The target is a type II toxin-antitoxin system PemK/MazF family toxin from Gracilibacillus.

Target sequence: MYQPCSGDIVLLEVETDSWHQPKKQQYLLIISNNTFHEYVEMAVVCPIVQGGSDSPVHINCAEQTNTNGVIYCEQVKTIDLKTRSLQFVEKVPQDLLDDARDILYGIIEKEE

Starting minibinder sequence: NDGDGDGDERRRRRRRRREERAKNLPEFLEGLLPLIKRFREKFGNEEEEEENEELLSRLITLTLLLYFTAEDDDEDPLDRFERFIQ

Computed backbone of the complex, before any changes:
């Protein structure tokens, strides 16, 4: 059984409420600590968008990973691991994980 | 050049703070877990279960980010969470 780890890219199948729409697949970068996952059985993630746009709060990960996409750090969210099925895709370099976390901290931390 | 030194020192202080917060994460989570349970007990039996779980997701995300970024004189993130569920 896959256990989520910091820096993993995972694939999540997203159900839609509309029966006329196909099921959606979402690539996600796990940015939360493994301790967090173990304690609360949740993960903090950022979506990775194929064909995504440039932004000061996005990271294009095509050169550093086999998952070609753009990390949208500002769209950070927490998902429940008990009710979701995640498929492991790959682990990102530590520098990429650090960069994503730094963007999130920068959005929140006080300005000078 | 004094400007570069000041910016580097601020960045090092924030990094040290985050490292300390990471070391203390288990203690913080021991405080967070009961609040999550209280939220689910209060709102988990309502017809708007999906909306309430999305709200919980947002509260947890914010709380965790504030934990890693809060300065010493900022409000305790767990107190903020608790006030919201009151």
């Amino acid at each position: 059984m896959y256990q989520p780890c910091s820096g993993d890219i995972v694939l999540l199948e997203v159900e839609t409420d509309s029966w006329h729409q196909p099921k959606k697949q979402q690539y996600l970068l796990i940015i939360s600590n493994n301790t967090f996952h173990e304690y609360v059985e949740m993960a903090v993630v950022c979506p990775i968008v194929q064909g995504g746009s440039d932004s000061p709060v996005h990271i294009n990960c095509a050169e550093q990973t086999n998952t070609n996409g753009v990390i949208y750090c500002e769209q950070v969210k927490t998902i429940d691991l008990k009710t979701r099925s995640l498929q492991f895709v790959e682990k990102v370099p530590q520098d990429l994980l650090d960069d994503a976390r730094d963007i999130l901290y920068g959005i929140i931390e006080k300005e000078e | 050049n004094d400007g570069d030194g000041d910016g580097d020192e601020r960045r090092r202080r924030r990094r040290r703070r985050r490292e300390e917060r990471a070391k203390n994460l288990p203690e913080f989570l021991e405080g967070l877990l009961p609040l999550i349970k209280r939220f689910r007990e209060k709102f988990g039996n309502e017809e708007e279960e999906e909306e309430n779980e999305e709200l919980l997701s947002r509260l947890i995300t914010l709380t965790l980010l504030l934990y890693f970024t809060a300065e010493d004189d900022d409000e305790d993130p767990l107190d903020r969470f608790e006030r919201f569920i009151q």

All structures and binding outcomes described here are computer predictions, not laboratory measurements.

## Candidate 1: R18Y

The swap R18Y, in the binder's first helix, lowered predicted affinity. Arg18 had formed salt bridges with target Asp102 and Glu109 while resting against Tyr105. Tyrosine kept only the Tyr105 contact, and binder Arg14 lost its hydrogen bond to the backbone of target Lys110. This acidic patch probably needed the positive charge. The starting design remained the current lead.

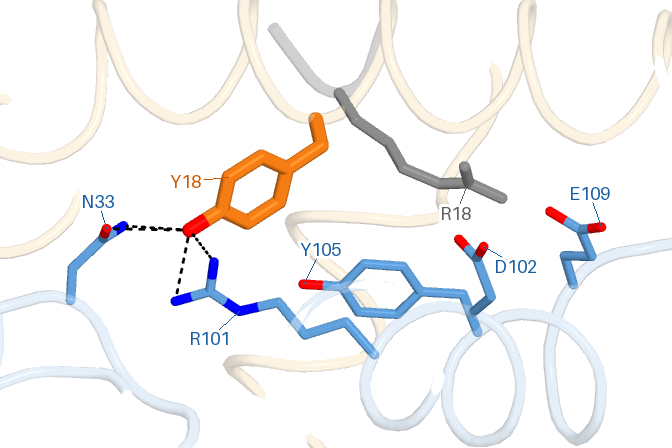
R18Y near target Asp102, Tyr105 and Glu109, with the old side chain in gray, the new one in orange and target residues in blue. Here and below, any dashes link polar atoms that lie close in one sampled model; the discussion ignores those that don't recur across predictions.

## Candidate 2: F68L

With F68L, in the second helix, the modelled interaction got weaker, and the swap was dropped. Both phenylalanine and leucine lay against target Tyr105, so no partner was lost. A flat aromatic ring may simply have covered that tyrosine better than a smaller, branched side chain could.

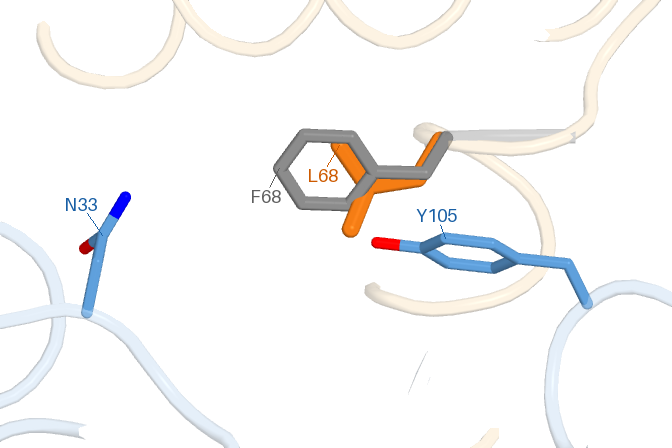
F68L beside target Asn33 and Tyr105.

## Candidate 3: I60F

Predicted affinity was far lower after I60F. In the current lead, Ile60 on the second helix nestled against target Phe36 and Met42. With phenylalanine, the binder could not be placed reliably on the target. Both side chains are hydrophobic, which suggests that the ring's size or shape was the problem.

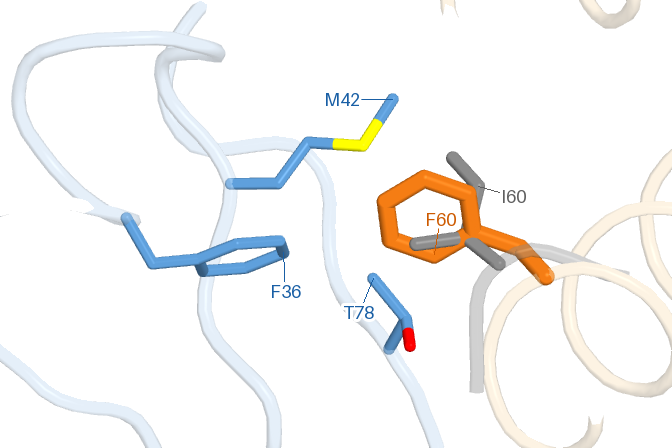
I60F with target Phe36, Met42 and Thr78.

## Candidate 4: R10M

R10M left predicted affinity about the same and was not kept. Arg10, early in the first helix, had both touched target Glu112 and formed a salt bridge with it. Methionine preserved the touch without the charge, so this particular ion pair appeared to contribute little.

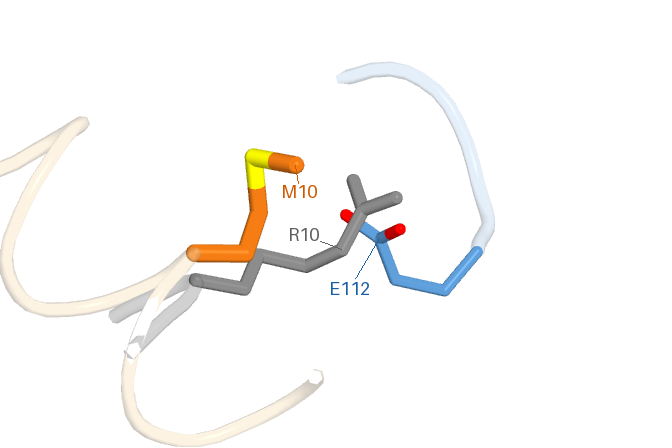
R10M next to target Glu112.

## Candidate 5: L65Y

The second-helix swap L65Y made the modelled interaction much weaker. Leu65 had made a nonpolar contact with target Ile108, whereas the tyrosine candidate had no dependable bound structure. A rigid ring tipped with a polar hydroxyl was plausibly hard to accommodate against this hydrophobic surface.

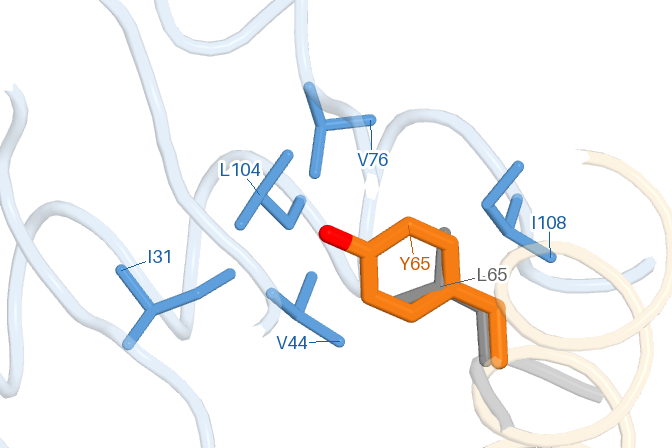
L65Y among target Val44, Val76, Leu104 and Ile108.

## Candidate 6: E53F

After E53F, in the second helix, the modelled interaction was essentially unchanged, and the current lead stood. Glu53 had sat near the like charge of target Asp80, and phenylalanine leaned against that residue instead. However, binder Arg40 lost its salt bridge to Asp80. Binder Arg15 gained one with target Asp102, and Arg10 traded its bridge to target Glu112 for a backbone hydrogen bond. The gains and losses may have cancelled.

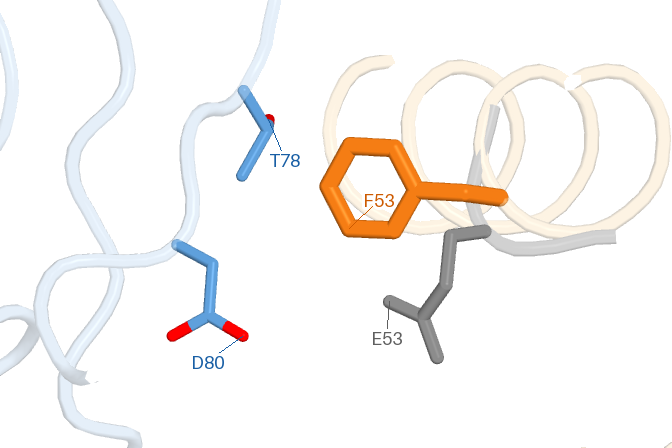
E53F near target Thr78 and Asp80.

## Candidate 7: T69Y

T69Y sharply lowered predicted affinity. Thr69, late in the second helix, had fitted against target Tyr105, Ile108 and Glu109, and no convincing complex emerged with tyrosine in its place. A small residue with such close neighbours often has little room to grow, making crowding a likely cause.

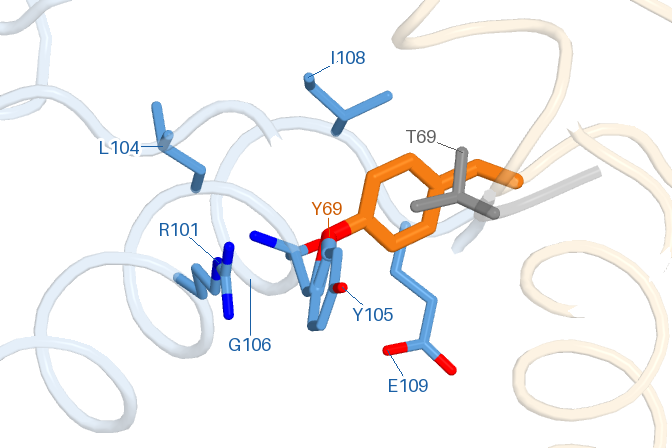
T69Y among target Tyr105, Ile108 and Glu109.

## Candidate 8: L29W

The modelled interaction became far weaker with L29W. From the first helix, Leu29 had tucked against target Thr35, Phe36 and Tyr39. Tryptophan might seem a natural partner for this aromatic patch, but it left the binder's position uncertain, perhaps because its double ring exceeded the available space.

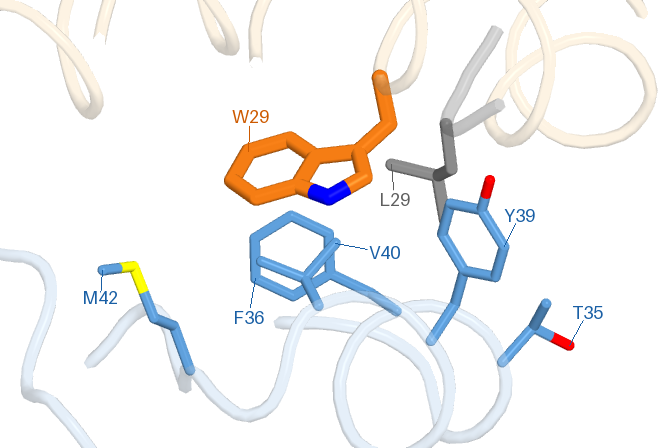
L29W facing target Thr35, Phe36 and Tyr39.

## Candidate 9: P26W

P26W gave a much lower predicted affinity. Pro26, in the first helix, had rested on target Thr35 and Tyr39, and the candidate yielded no trustworthy arrangement to compare. Proline is compact and restricts the backbone, so the swap could have disturbed either the close fit or the local shape of the helix.

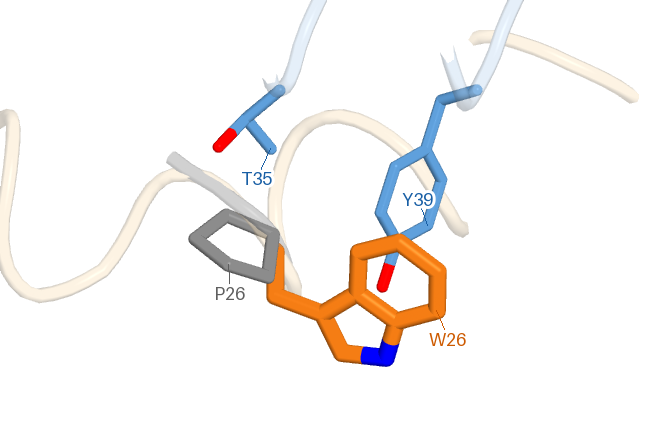
P26W laid onto the earlier design's pose, with target Thr35 and Tyr39.

## Candidate 10: R14H

Predicted affinity held roughly steady with R14H, which was not adopted. Histidine at this first-helix position still touched target Glu109, but lacked arginine's salt bridge to it and hydrogen bond to the Lys110 backbone. Binder Arg10 also lost its bridge to target Glu112, and binder Ser57 its packing against target Thr78. New contacts may have compensated: binder Arg15 paired with target Asp102, and binder Leu65 reached target Leu104 and Tyr105.

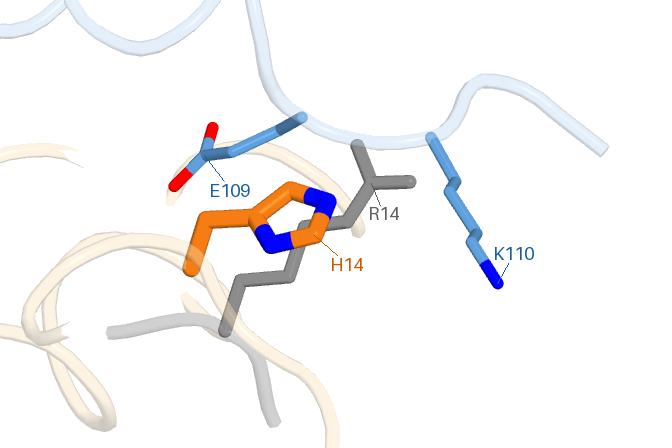
R14H beside target Glu109 and Lys110.

## Candidate 11: P26D

P26D greatly weakened the modelled interaction. Where proline had met target Thr35 and Tyr39, aspartate left the complex poorly defined. Since a small charged residue and a large aromatic one had both fared badly, bulk alone was an unlikely explanation. Proline's own shape or backbone constraint probably mattered.

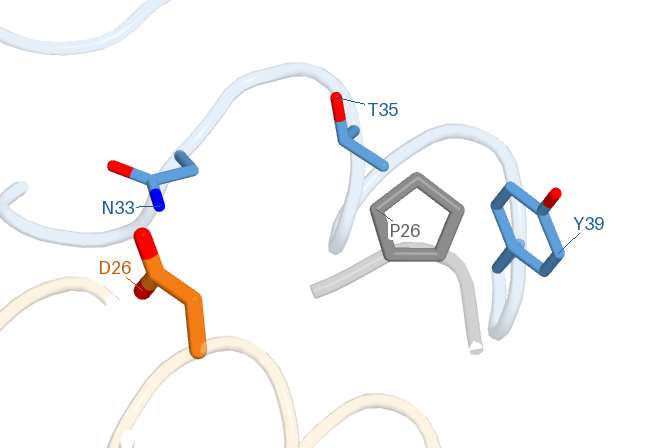
P26D overlaid on the earlier design's pose, near target Asn33, Thr35 and Tyr39.

## Candidate 12: L33Q

With L33Q, in the first helix, predicted affinity was higher, and this candidate became the current lead. Leu33 had touched target Val40, whereas glutamine hydrogen-bonded to the backbone of target Tyr39. An accessible backbone group can make a polar side chain useful even beside hydrophobic residues.

Elsewhere, binder Arg15 gained salt bridges with target Asp99 and Asp102, and binder Leu65 met target Leu104. Binder Arg40 lost its bridge to target Asp80, while binder Ser57 and Thr61 lost hydrogen bonds to the target's Thr78 backbone. The benefit may therefore have reflected a wider adjustment as well as the new bond.

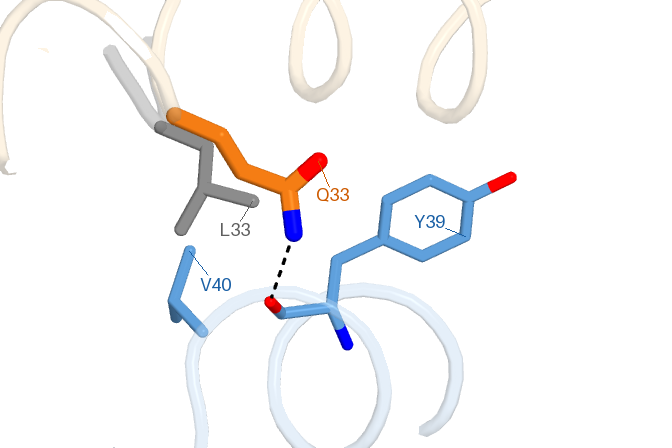
L33Q with target Tyr39 and Val40.

## Candidate 13: R40F

Adding R40F to the new lead made the modelled interaction weaker, so it was discarded. Arg40, on the first helix, had been close to the like charge of target Lys82, and phenylalanine found no lasting partner. Binder Glu53 gained a salt bridge with target Arg84, and binder Ser57 and Ile60 gained contacts with target Thr78, but binder Arg15 lost its bridge to target Asp99. These mixed changes did not clearly explain the decline.

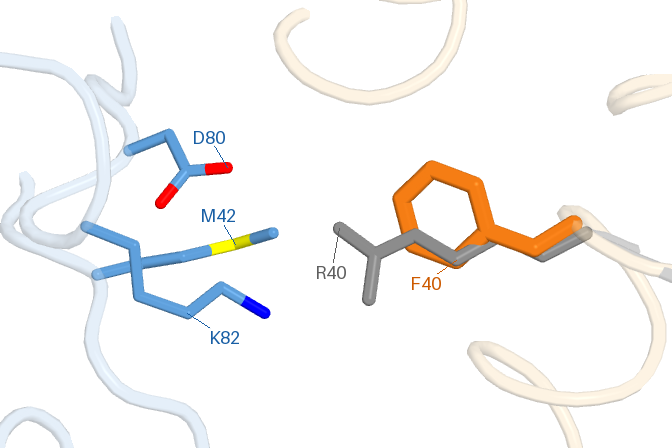
R40F near target Met42, Asp80 and Lys82.

## Candidate 14: I60Y

Predicted affinity fell far below that of the current lead with I60Y. Isoleucine had sat against target Phe36 and Met42, while tyrosine, like phenylalanine earlier, gave no reliable binding geometry. Together, these results suggested that the site had no room for an aromatic ring, with or without a hydroxyl.

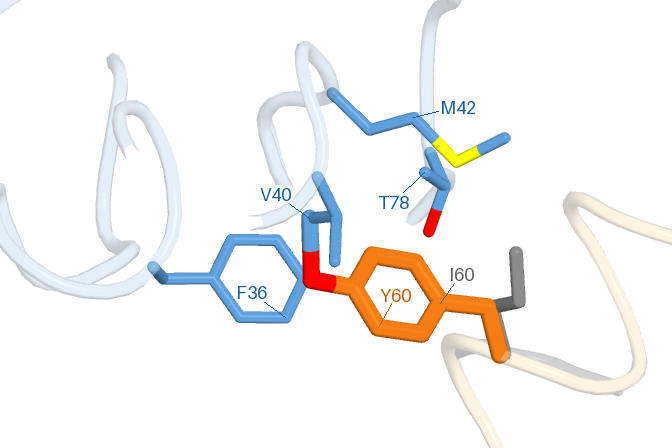
I60Y among target Phe36, Val40, Met42 and Thr78.

## Candidate 15: F68V

F68V left the modelled interaction much weaker. Phe68 had lain against target Tyr105, and with valine the binder found no well-defined placement. Leucine had already been costly here, and valine is shorter still and less suited to a helix. Both outcomes were consistent with a need for a broad side chain that reaches the tyrosine.

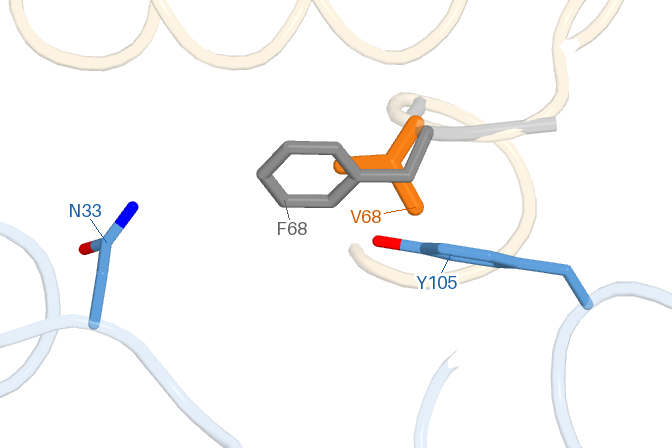
F68V next to target Asn33 and Tyr105.

## Candidate 16: L29F

A large drop in predicted affinity followed L29F. Leucine's fit against target Thr35, Phe36 and Tyr39 gave way to an uncertain complex. Although smaller than tryptophan, phenylalanine was also poorly tolerated, implying that this patch preferred a branched aliphatic shape to a rigid ring.

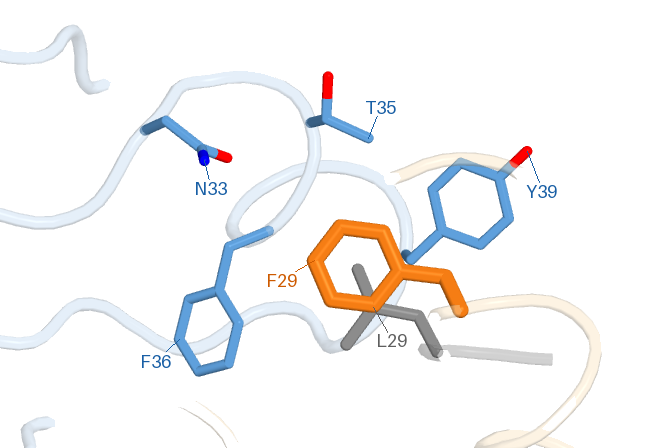
L29F facing target Thr35, Phe36 and Tyr39.

## Candidate 17: R13N

R13N, in the first helix, made predicted affinity far lower. In the current lead, Arg13 formed a salt bridge with target Glu112. The shorter, neutral asparagine held no consistent contact, and binder Arg14 lost its hydrogen bond to the target's Lys110 backbone. Lost attraction may have contributed, but similar losses had been tolerated with R10M and R14H, so the size of the drop remained unexplained.

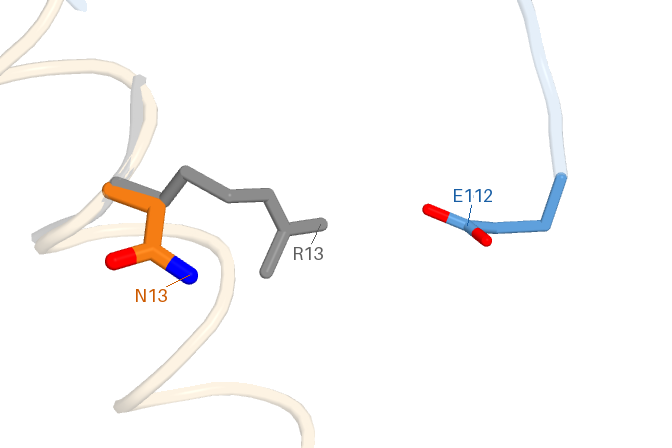
R13N beside target Glu112.

## Candidate 18: S57I

The modelled interaction got stronger with S57I, which joined L33Q in the current lead. Ser57, on the second helix, had touched target Thr78. Isoleucine kept that contact and also reached target Met42, while binder Arg11 came against target Asp102. The added nonpolar surface probably extended the hydrophobic patch beside binder Ile60. Serine's hydrogen bond to the Thr78 backbone had already disappeared with L33Q, so giving up the hydroxyl may have cost little.

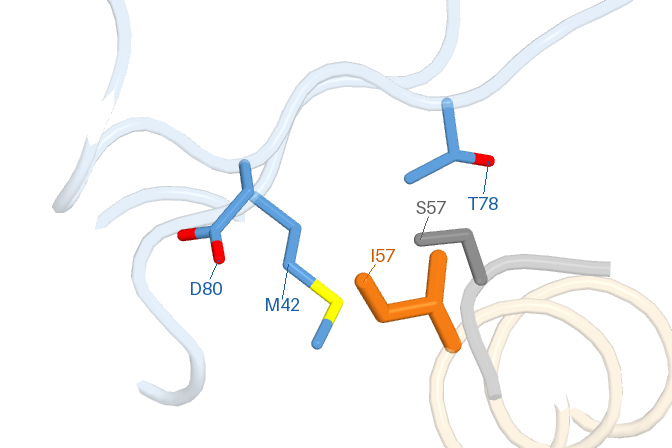
S57I with target Met42, Thr78 and Asp80.

## Candidate 19: R14N

R14N made no appreciable difference to predicted affinity, and Arg14 was retained. Asparagine stayed against target Glu109 and replaced the salt bridge with a hydrogen bond, although the bond to the target's Lys110 backbone was gone. As with histidine, a polar residue touching Glu109 seemed sufficient.

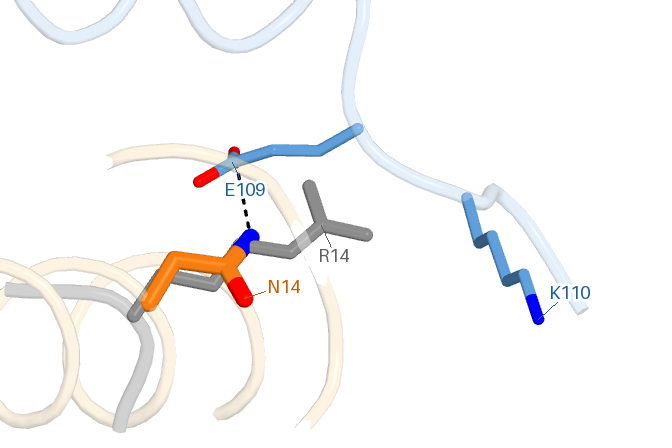
R14N near target Glu109 and Lys110.

## The final design

The best design carried L33Q and S57I. Its predicted affinity was far higher than that of the starting design, and its interface was modelled with confidence.

Final sequence: NDGDGDGDERRRRRRRRREERAKNLPEFLEGLQPLIKRFREKFGNEEEEEENEELLIRLITLTLLLYFTAEDDDEDPLDRFERFIQ

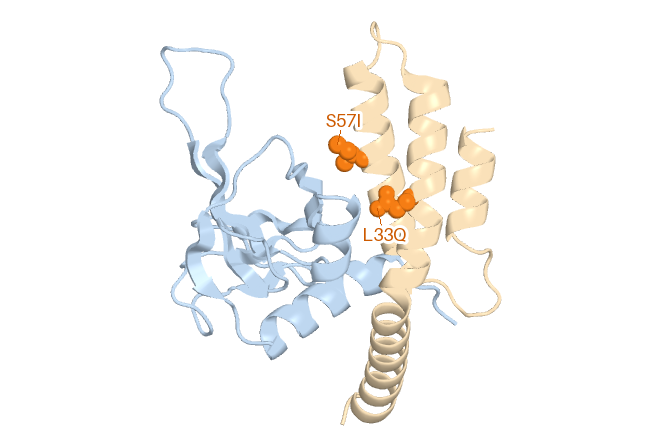
The whole final complex, with the target in pale blue, the binder in pale orange and the L33Q and S57I side chains as orange spheres.

## What this target wants from a binder

The predictions favored closely fitting aliphatic side chains around target Phe36 and Met42, supplied by binder Leu29, Ile57, Ile60 and Leu64, with Pro26 against target Thr35. Around target Tyr105 and Ile108, they favored leucine at binder position 65, phenylalanine at 68 and a compact threonine at 69. At position 33, a glutamine able to bond to the target's Tyr39 backbone was preferred to leucine.

The predictions also favored positive charge on the first helix, facing target Asp99, Asp102, Glu109 and Glu112. Binder Arg13 and Arg18 were worth keeping, whereas positions 10 and 14 were more forgiving. Binder Arg40 was preferred to phenylalanine despite the nearby target Lys82.

The main things to avoid were aromatic rings at binder positions 29, 60, 65 and 69, replacing Pro26, and shrinking Phe68. Added hydrophobic bulk raised predicted affinity only at position 57, where a small residue could grow to meet a nonpolar neighbour on the target.